The target is cytochrome c oxidase, cbb3-type, subunit III, from Reichenbachiella, possibly a single domain of it: MKPKLTNAIFLVALIISSACSRMTDEQQLEWARGQEVYIANCLSCHGADGKGLGGTYPSLTRTEITPDFTARTRYLIENGSPNAGGMWPISISKKETVEVINYIQNAWGNKADFETLQSSTQLSTN

The starting antibody Fv, with heavy (HC) and light (LC) chains each numbered sequentially: VH: QVQLQQSGPRLVRPSQTLSLTCAISGDSITSTGVHWNWIRQSPSRGLEWLGYTLYLGGAYNDYAVSVKSRITVNPDTSRNQFTLQLNSVTPEDTALYYCARRRPQQAFDYWGQGTLVTVSS VL: QSALTQPASVSGSPGQSITISCTGTSSDVEYIKAVSWYQQHPDKAPKVLLYYVNKRPSGVSSRFSGSKSGNTASLTISGLQAEDQADYHCSSKANARVWVFGGGTKLTVL

The predicted pose of the binder on its target:
């Protein structure tokens, strides 16, 4: 009967998925939404691997993600860089800002705890 | 001077695929960070953004929700052009179609001449 | 339906100033930062006037200026001229990935 083979395949897929991820299922969905925001708004300048392009656009990869990195990233997304022909503010929602930060901070070898909308709001108000 | 020159059929039957081409001169499809867009205009819906392609070592795309299941936008780096394919068209897809350039963090600054496409039996 | 609301028409006399509004329906005002404005004469493609609310591309007259307040962006045309008679469109994001246009405003110069 075909149902038994289908069940075995489903079980193997679940085990593989869990073993390959340090994120909850909900975090994986949020991370994927953040990746979509990154592609549409950030990739043109920072590249698919986050290493920047042509030396003009800085790398987003870090050995360690610090609270200062998180705060500066949010600041630049919301306000841009006022000098040096830098980054213009990114026109995305506060929710999408958190999503893209969680993508950036957990892509390309970066590792950090997921920001929540509430915790990011406290950081951005200063 | 950047110019976008459109080509493609003006009449398409329902259920068929609408295909348009936008040829680029004065710029390159591979220009860093540039989004190459399709936008259409009809009396009932006004201007409607459909999607883009971005070429950065490969193609990246994003599409309007209303057409996402039916649309493909492809770069052609060898001919310096990009294409629109819209599958399974209906009379609601009758519109004036434009291609347009958008540089990073800027507006749609150069537009093609427009192609009026009628979807009718 | 458009996510950006514009008045259907506005009119003014030569030399006057007029303002065209563009109001988003999103509760998140962050999208209005990317508002751009386009002028379209009959049988012509749109031409960009402003981007990022108030930035003017090279070659666009300083008579065109822009501002925002809350979820509303505004285009102001000062020193109105006959050739300003055209359709005017605003555009912004509907979310992080997609763009929308307002319904358009027909400007009549009396």

All structures and outcomes below are computed predictions, untested by experiment.

The first candidate combines LC Ile32→Val and LC Asn95→Ile and is, by the model's reckoning, a far weaker binder than the start. The original residues, in CDR-L1 and CDR-L3, only graze target Ser91 and Glu96 respectively. No reliable complex emerges, which such marginal contacts do not explain.

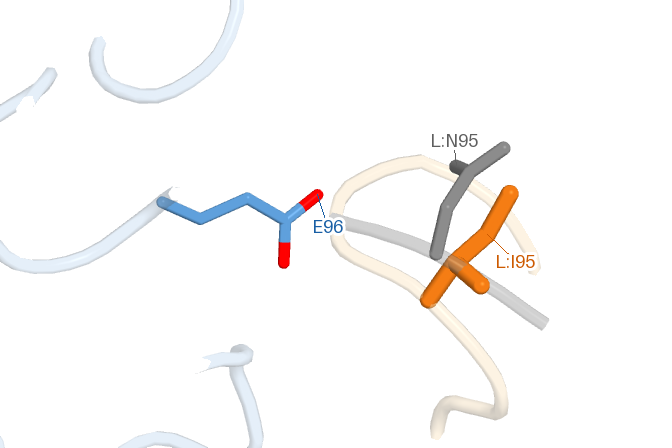
LC Asn95→Ile is shown near target Glu96, with the old side chain gray, the new one orange and the target blue. The close-ups each come from a single predicted structure, whose polar contacts are dashed; the discussion ignores those that don't recur across predictions.

HC His35→Pro with LC Lys33→Val is likely very detrimental to binding. HC His35 hydrogen-bonds to target Ser44, and LC Lys33 to the backbone of target Glu78. Neither replacement side chain can form such bonds, and proline may distort CDR-H1, so either swap could explain why the binder's placement becomes uncertain.

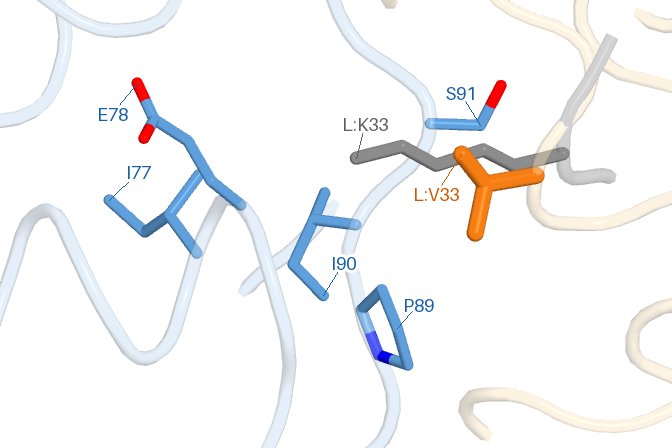
LC Lys33→Val is shown with target Ile77, Glu78 and Pro89 to Ser91.

With HC Thr32→Ala and HC Tyr52→Met, binding is expected to decrease sharply. HC Thr32 lightly brushes target Ser44 and Leu53, as HC Tyr52 does target Ile39 and Ala40. The candidate has no dependable binding mode, perhaps because these residues help shape their loops; the contacts alone offer no reason.

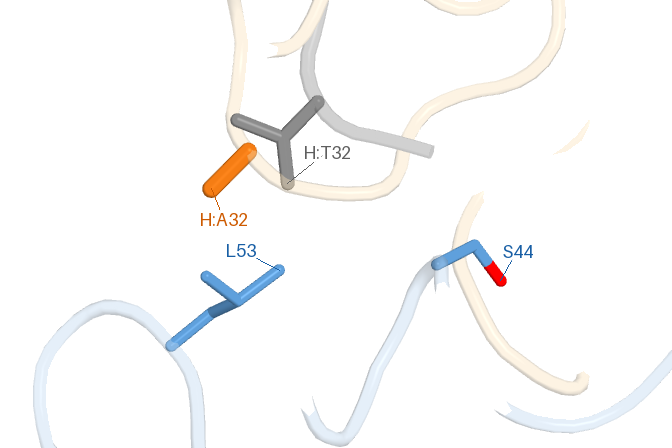
HC Thr32→Ala is shown near target Ser44 and Leu53.

If the binder takes on HC Gln105→Lys and LC Val98→Thr, its engagement will likely be enhanced. In CDR-H3, lysine gives up glutamine's hydrogen bond to the backbone of target Trp88 but still rests against that residue, whose ring may suit a long, cationic side chain. LC position 98 makes no lasting contact either way. Elsewhere, HC Leu54 meets target Ser44, and LC Lys33 bonds to the backbone of target Ile90. Neither swap can be credited alone, and both enter the running best.

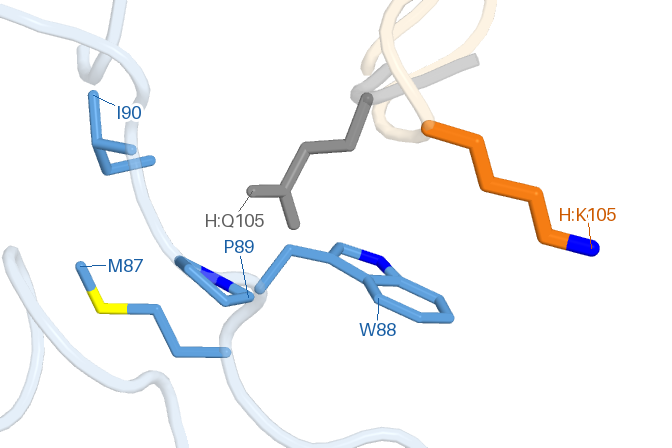
HC Gln105→Lys is shown beside target Met87, Trp88, Pro89 and Ile90.

The affinity of the candidate with HC Thr32→Trp and LC Lys93→Ser probably sinks below the running best. Where threonine lies against target Tyr57, tryptophan also covers target Cys45, Gly47, Gly52 and Leu53 and bonds to the backbone of Ser44 and Cys45. Serine, however, loses lysine's hydrogen bond to target Asn41. The LC Glu30 salt bridge to target Lys94 also goes, as does LC Tyr31's hold on target Ser91 and Ile92. The light chain's losses appear to outweigh the heavy chain's gains.

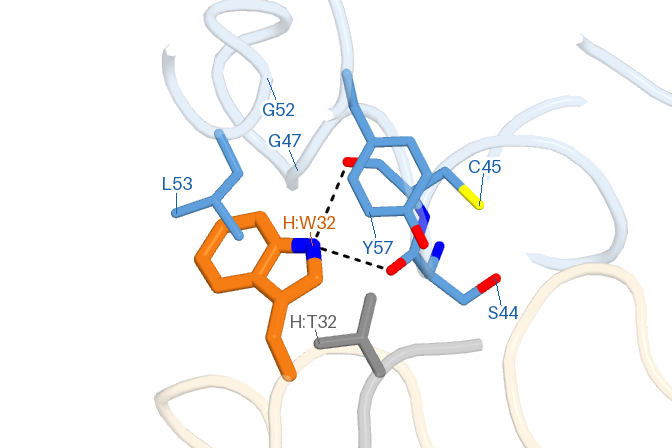
HC Thr32→Trp is shown among target Ser44, Cys45, Leu53 and Tyr57.

The CDR-H2 swap HC Leu56→Asn is predicted to strengthen binding. Leucine sits against target Leu43 and Leu53; asparagine keeps the Leu43 contact and hydrogen-bonds to the backbone of target Ala48. HC His35 gains a bond to the backbone of target Ala40, although the recently acquired HC Leu54 and LC Lys33 contacts lapse. A small amide plausibly suits a patch with exposed backbone, and the swap is carried forward.

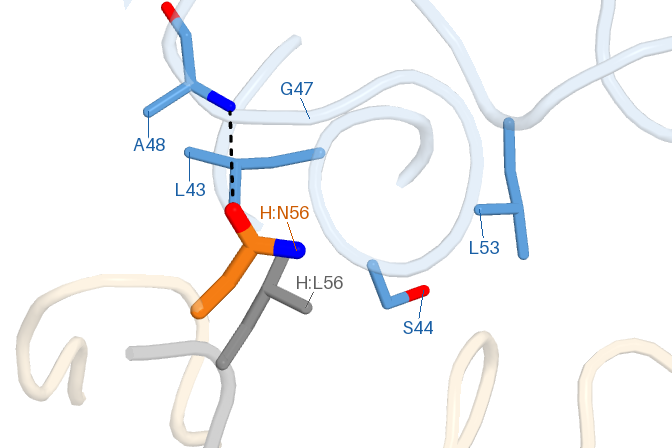
HC Leu56→Asn is shown with target Leu43, Ala48 and Leu53.

By the model's reckoning, the LC Ile32→Met candidate is about as good a binder as the running best. Both side chains merely skim target Ser91. LC Glu30 gains a bond to the backbone of target Lys94, while HC Asn56 loses its bond to target Ala48 and LC Tyr31 its packing against target Ser91. These shifts may cancel, and the running best stands.

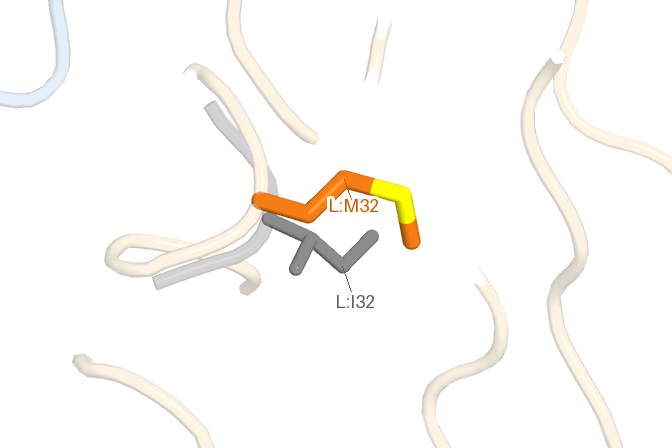
LC Ile32→Met is shown with no target residue near enough to draw.

HC Tyr60→Val with HC Arg102→Gly is likely to harm binding severely. The CDR-H2 tyrosine covers target Ile39, Leu43 and Ala48, a hydrophobic patch that valine is probably too short to span. The arginine hardly reaches target Ala40, but glycine could loosen CDR-H3. No trustworthy complex results, and the two effects cannot be separated.

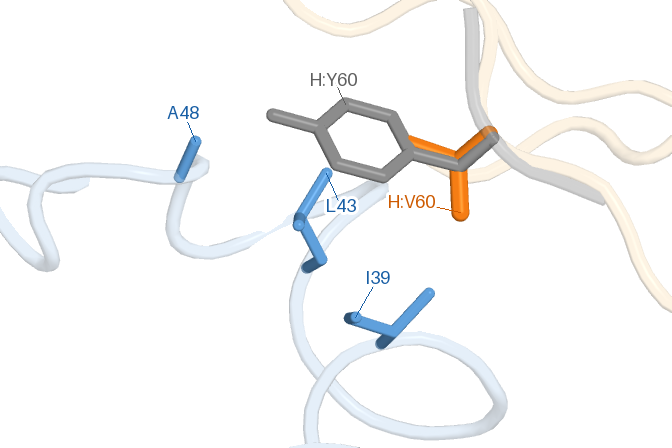
HC Tyr60→Val is overlaid on the earlier design's pose, with target Ile39, Leu43 and Ala48.

With HC Gln106→Gly and LC Arg97→Thr, binding is expected to stay roughly level. HC position 106 has no persistent contact before or after. In CDR-L3, threonine retains arginine's packing against target Glu36 and Ala40 but loses the salt bridge to Glu36. That charge pair may be dispensable, unless the glycine compensates. The candidate is not adopted.

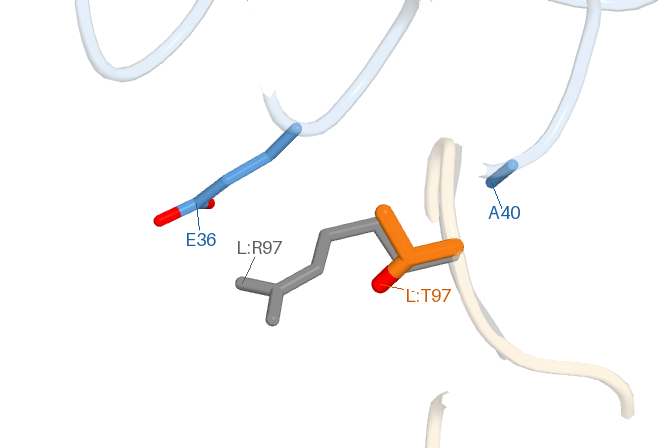
LC Arg97→Thr is shown beside target Glu36 and Ala40.

If the binder takes on HC Tyr52→Glu and HC Tyr60→Thr, its engagement will likely be greatly impaired. Both rings face the target helix bearing Ile39, HC Tyr52 loosely and HC Tyr60 closely. Acidic and small polar replacements seem ill suited to this hydrophobic surface, and the binder can no longer be placed reliably.

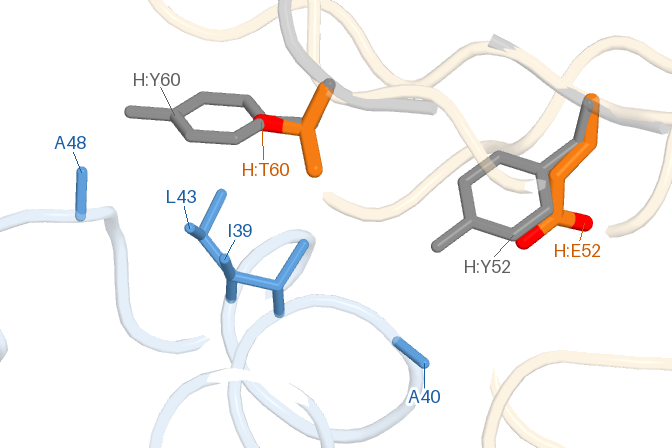
HC Tyr60→Thr and HC Tyr52→Glu are overlaid on the earlier design's pose, with target Ile39, Ala40, Leu43 and Ala48.

With HC Asn56→Leu and LC Ala96→Thr, predicted affinity sinks far below the running best. LC Ala96 nestles against target Val37 and Glu96 while its backbone bonds to target Asn41 and Glu96. The candidate yields no convincing complex. Since leucine merely restores an earlier running best, threonine is the likely cause, perhaps fitting poorly where the loop approaches so closely.

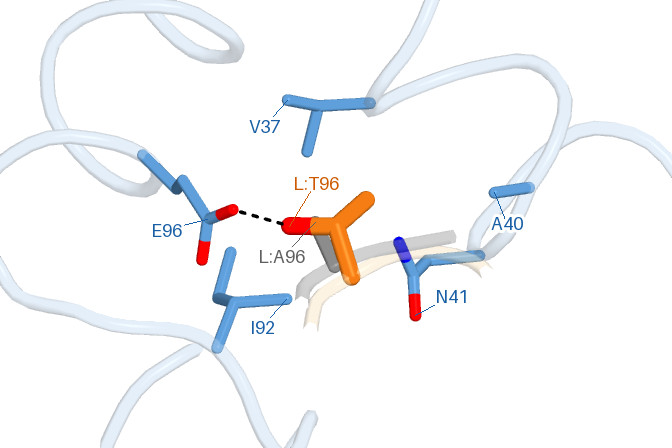
LC Ala96→Thr is shown among target Val37, Asn41, Ile92 and Glu96.

The CDR-H3 swap HC Gln106→Gly, joined by LC Ile32→Met in CDR-L1, is predicted to strengthen binding. Neither position changes its own slight or absent contact. Instead, LC Asp28 settles against target Ser93 and the LC Ala34 backbone bonds to target Ser91, while LC Tyr31 loses packing and LC Lys93 a hydrogen bond at Ser91. Neither swap brought a gain in its earlier setting, which suggests a joint, indirect effect on loop shape. Both are carried forward.

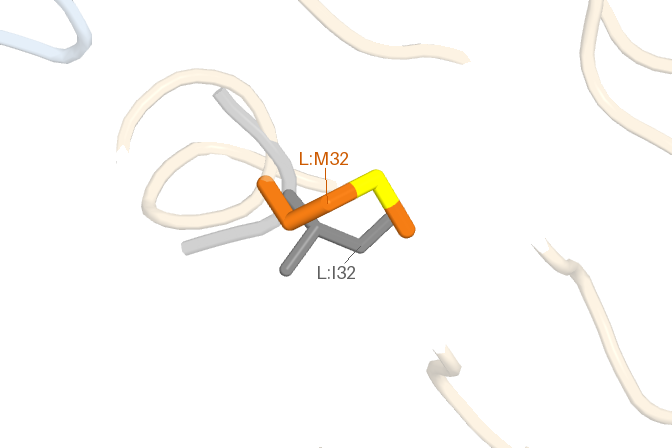
LC Ile32→Met is shown without target residues, none being within drawing range.

By the model's reckoning, the candidate with LC Tyr52→Val and LC Lys93→Glu is a much weaker binder. The CDR-L2 tyrosine lies against target Trp88 and Pro89 and bonds to the latter's backbone, while the lysine bonds to target Asn41 and touches Ser91. Losing the ring or reversing the charge could each account for the lack of a credible binding mode.

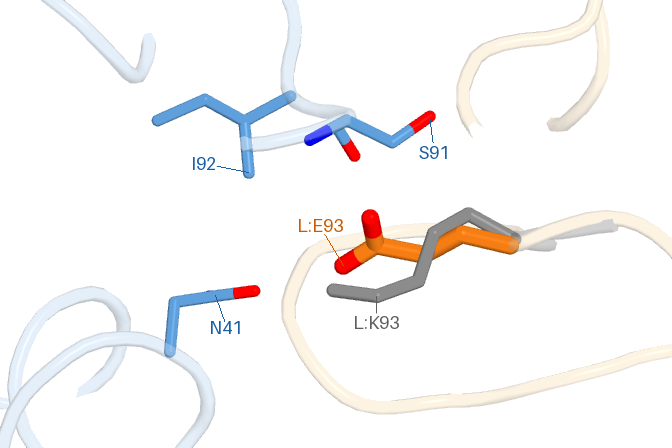
LC Lys93→Glu is overlaid on the earlier design's pose, with target Asn41, Ser91 and Ile92.

HC Tyr60→Lys with LC Lys33→His is likely highly detrimental to binding. The first swap puts a charge where a ring covers target Ile39 and Leu43. The second shortens a side chain that bonds to the backbone of target Glu78 and Ile90, a reach histidine probably lacks. With the complex unresolved, both explanations remain inferences.

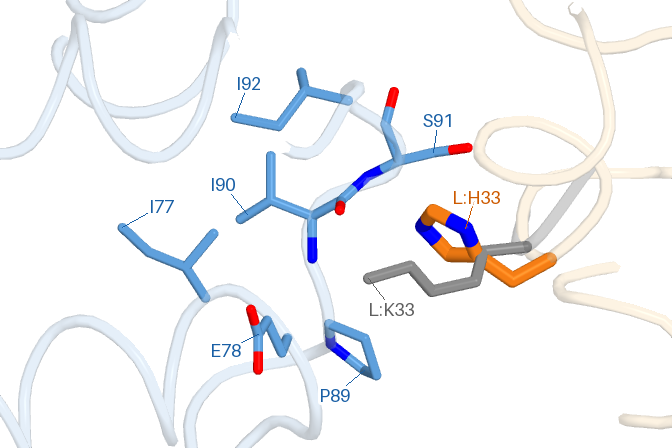
LC Lys33→His is overlaid on the earlier design's pose, with target Glu78, Ile90 and Ser91.

With HC Lys105→Phe and LC Glu30→Tyr, binding is expected to decrease steeply. Phenylalanine keeps contact with target Trp88 and adds Ile90. Tyrosine, however, holds nothing steadily, forfeiting glutamate's salt bridge to target Lys94, its packing against Ser93 and its backbone bond to Ser91. LC Ala34 also releases target Ser91, so a loosened CDR-L1 is a plausible cause, though not an isolated one.

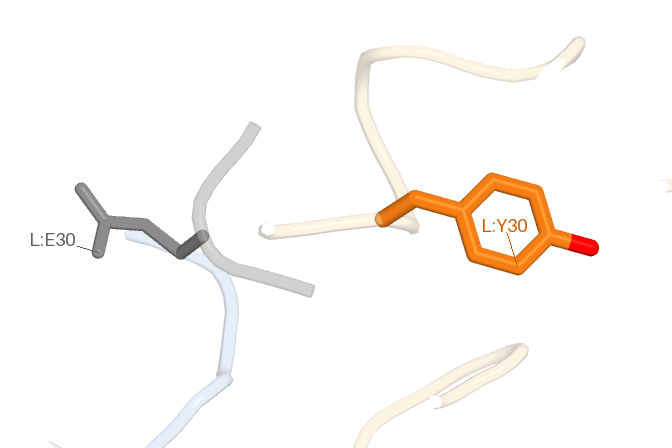
LC Glu30→Tyr is shown with the old binder laid onto the new pose and no target residue near enough to draw.

If the binder takes on HC Asn56→Asp and LC Ala96→Ile, its engagement will likely be badly impaired. Aspartate still touches target Leu43 but loses the Ala48 backbone bond, presumably for want of a donor. Isoleucine preserves alanine's contacts, yet LC Asp28 leaves target Ser93, and bonds from LC Glu30 to target Ser91 and HC His35 to target Ala40 disappear. Added bulk or charge may shift the binder, and new heavy-chain packing at target Ser44 and Cys45 apparently cannot compensate.

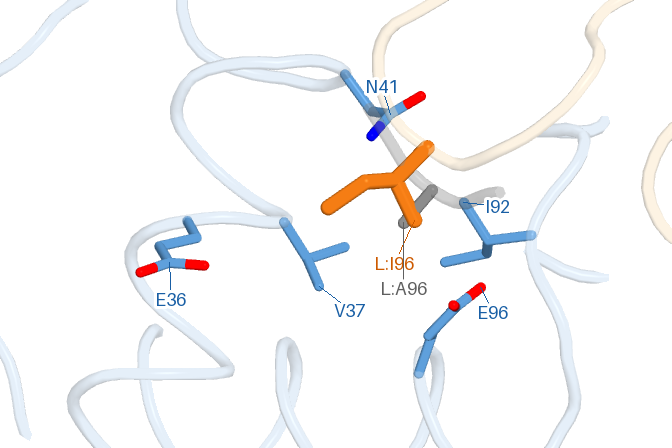
LC Ala96→Ile is shown among target Glu36, Val37, Asn41, Ile92 and Glu96.

The overall best, predicted to bind far better than the start, carries HC Leu56→Asn, HC Gln105→Lys, HC Gln106→Gly, LC Ile32→Met and LC Val98→Thr: VH: QVQLQQSGPRLVRPSQTLSLTCAISGDSITSTGVHWNWIRQSPSRGLEWLGYTLYNGGAYNDYAVSVKSRITVNPDTSRNQFTLQLNSVTPEDTALYYCARRRPKGAFDYWGQGTLVTVSS VL: QSALTQPASVSGSPGQSITISCTGTSSDVEYMKAVSWYQQHPDKAPKVLLYYVNKRPSGVSSRFSGSKSGNTASLTISGLQAEDQADYHCSSKANARTWVFGGGTKLTVL

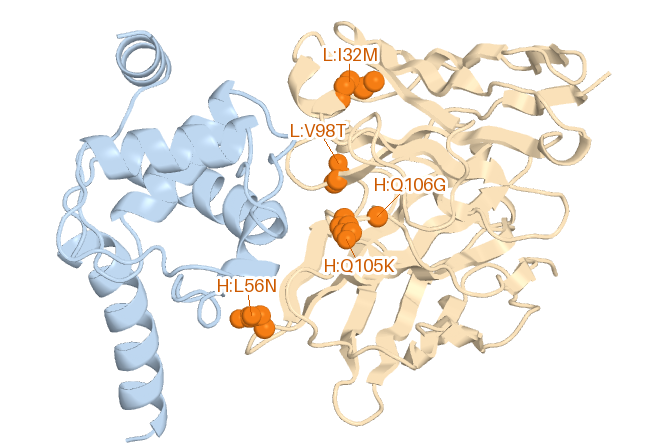
The whole final complex is shown with the target pale blue, the binder pale orange and side chains differing from the start as orange spheres.

The predictions favor a binder that grips both the target's Trp88 to Ser93 loop and its helical face around Ile39 to Ser44. Along the loop, they favor CDR-L1 backbone bonds to target Ser91, an acidic LC Glu30 facing target Lys94, a long donor at LC Lys33, and aromatic LC Tyr52 with HC Lys105 around target Trp88. On the helical face, they favor aromatic HC Tyr60 over target Ile39 and Leu43, hydrogen-bond donors at HC His35, HC Asn56 and LC Lys93, and a small LC Ala96. HC Gly106 and LC Met32 seem to help together and indirectly. Although most evidence comes from paired swaps, the predictions argue against stripping interface tyrosines, enlarging LC Ala96, or trading the light chain's polar contacts for extra heavy-chain packing.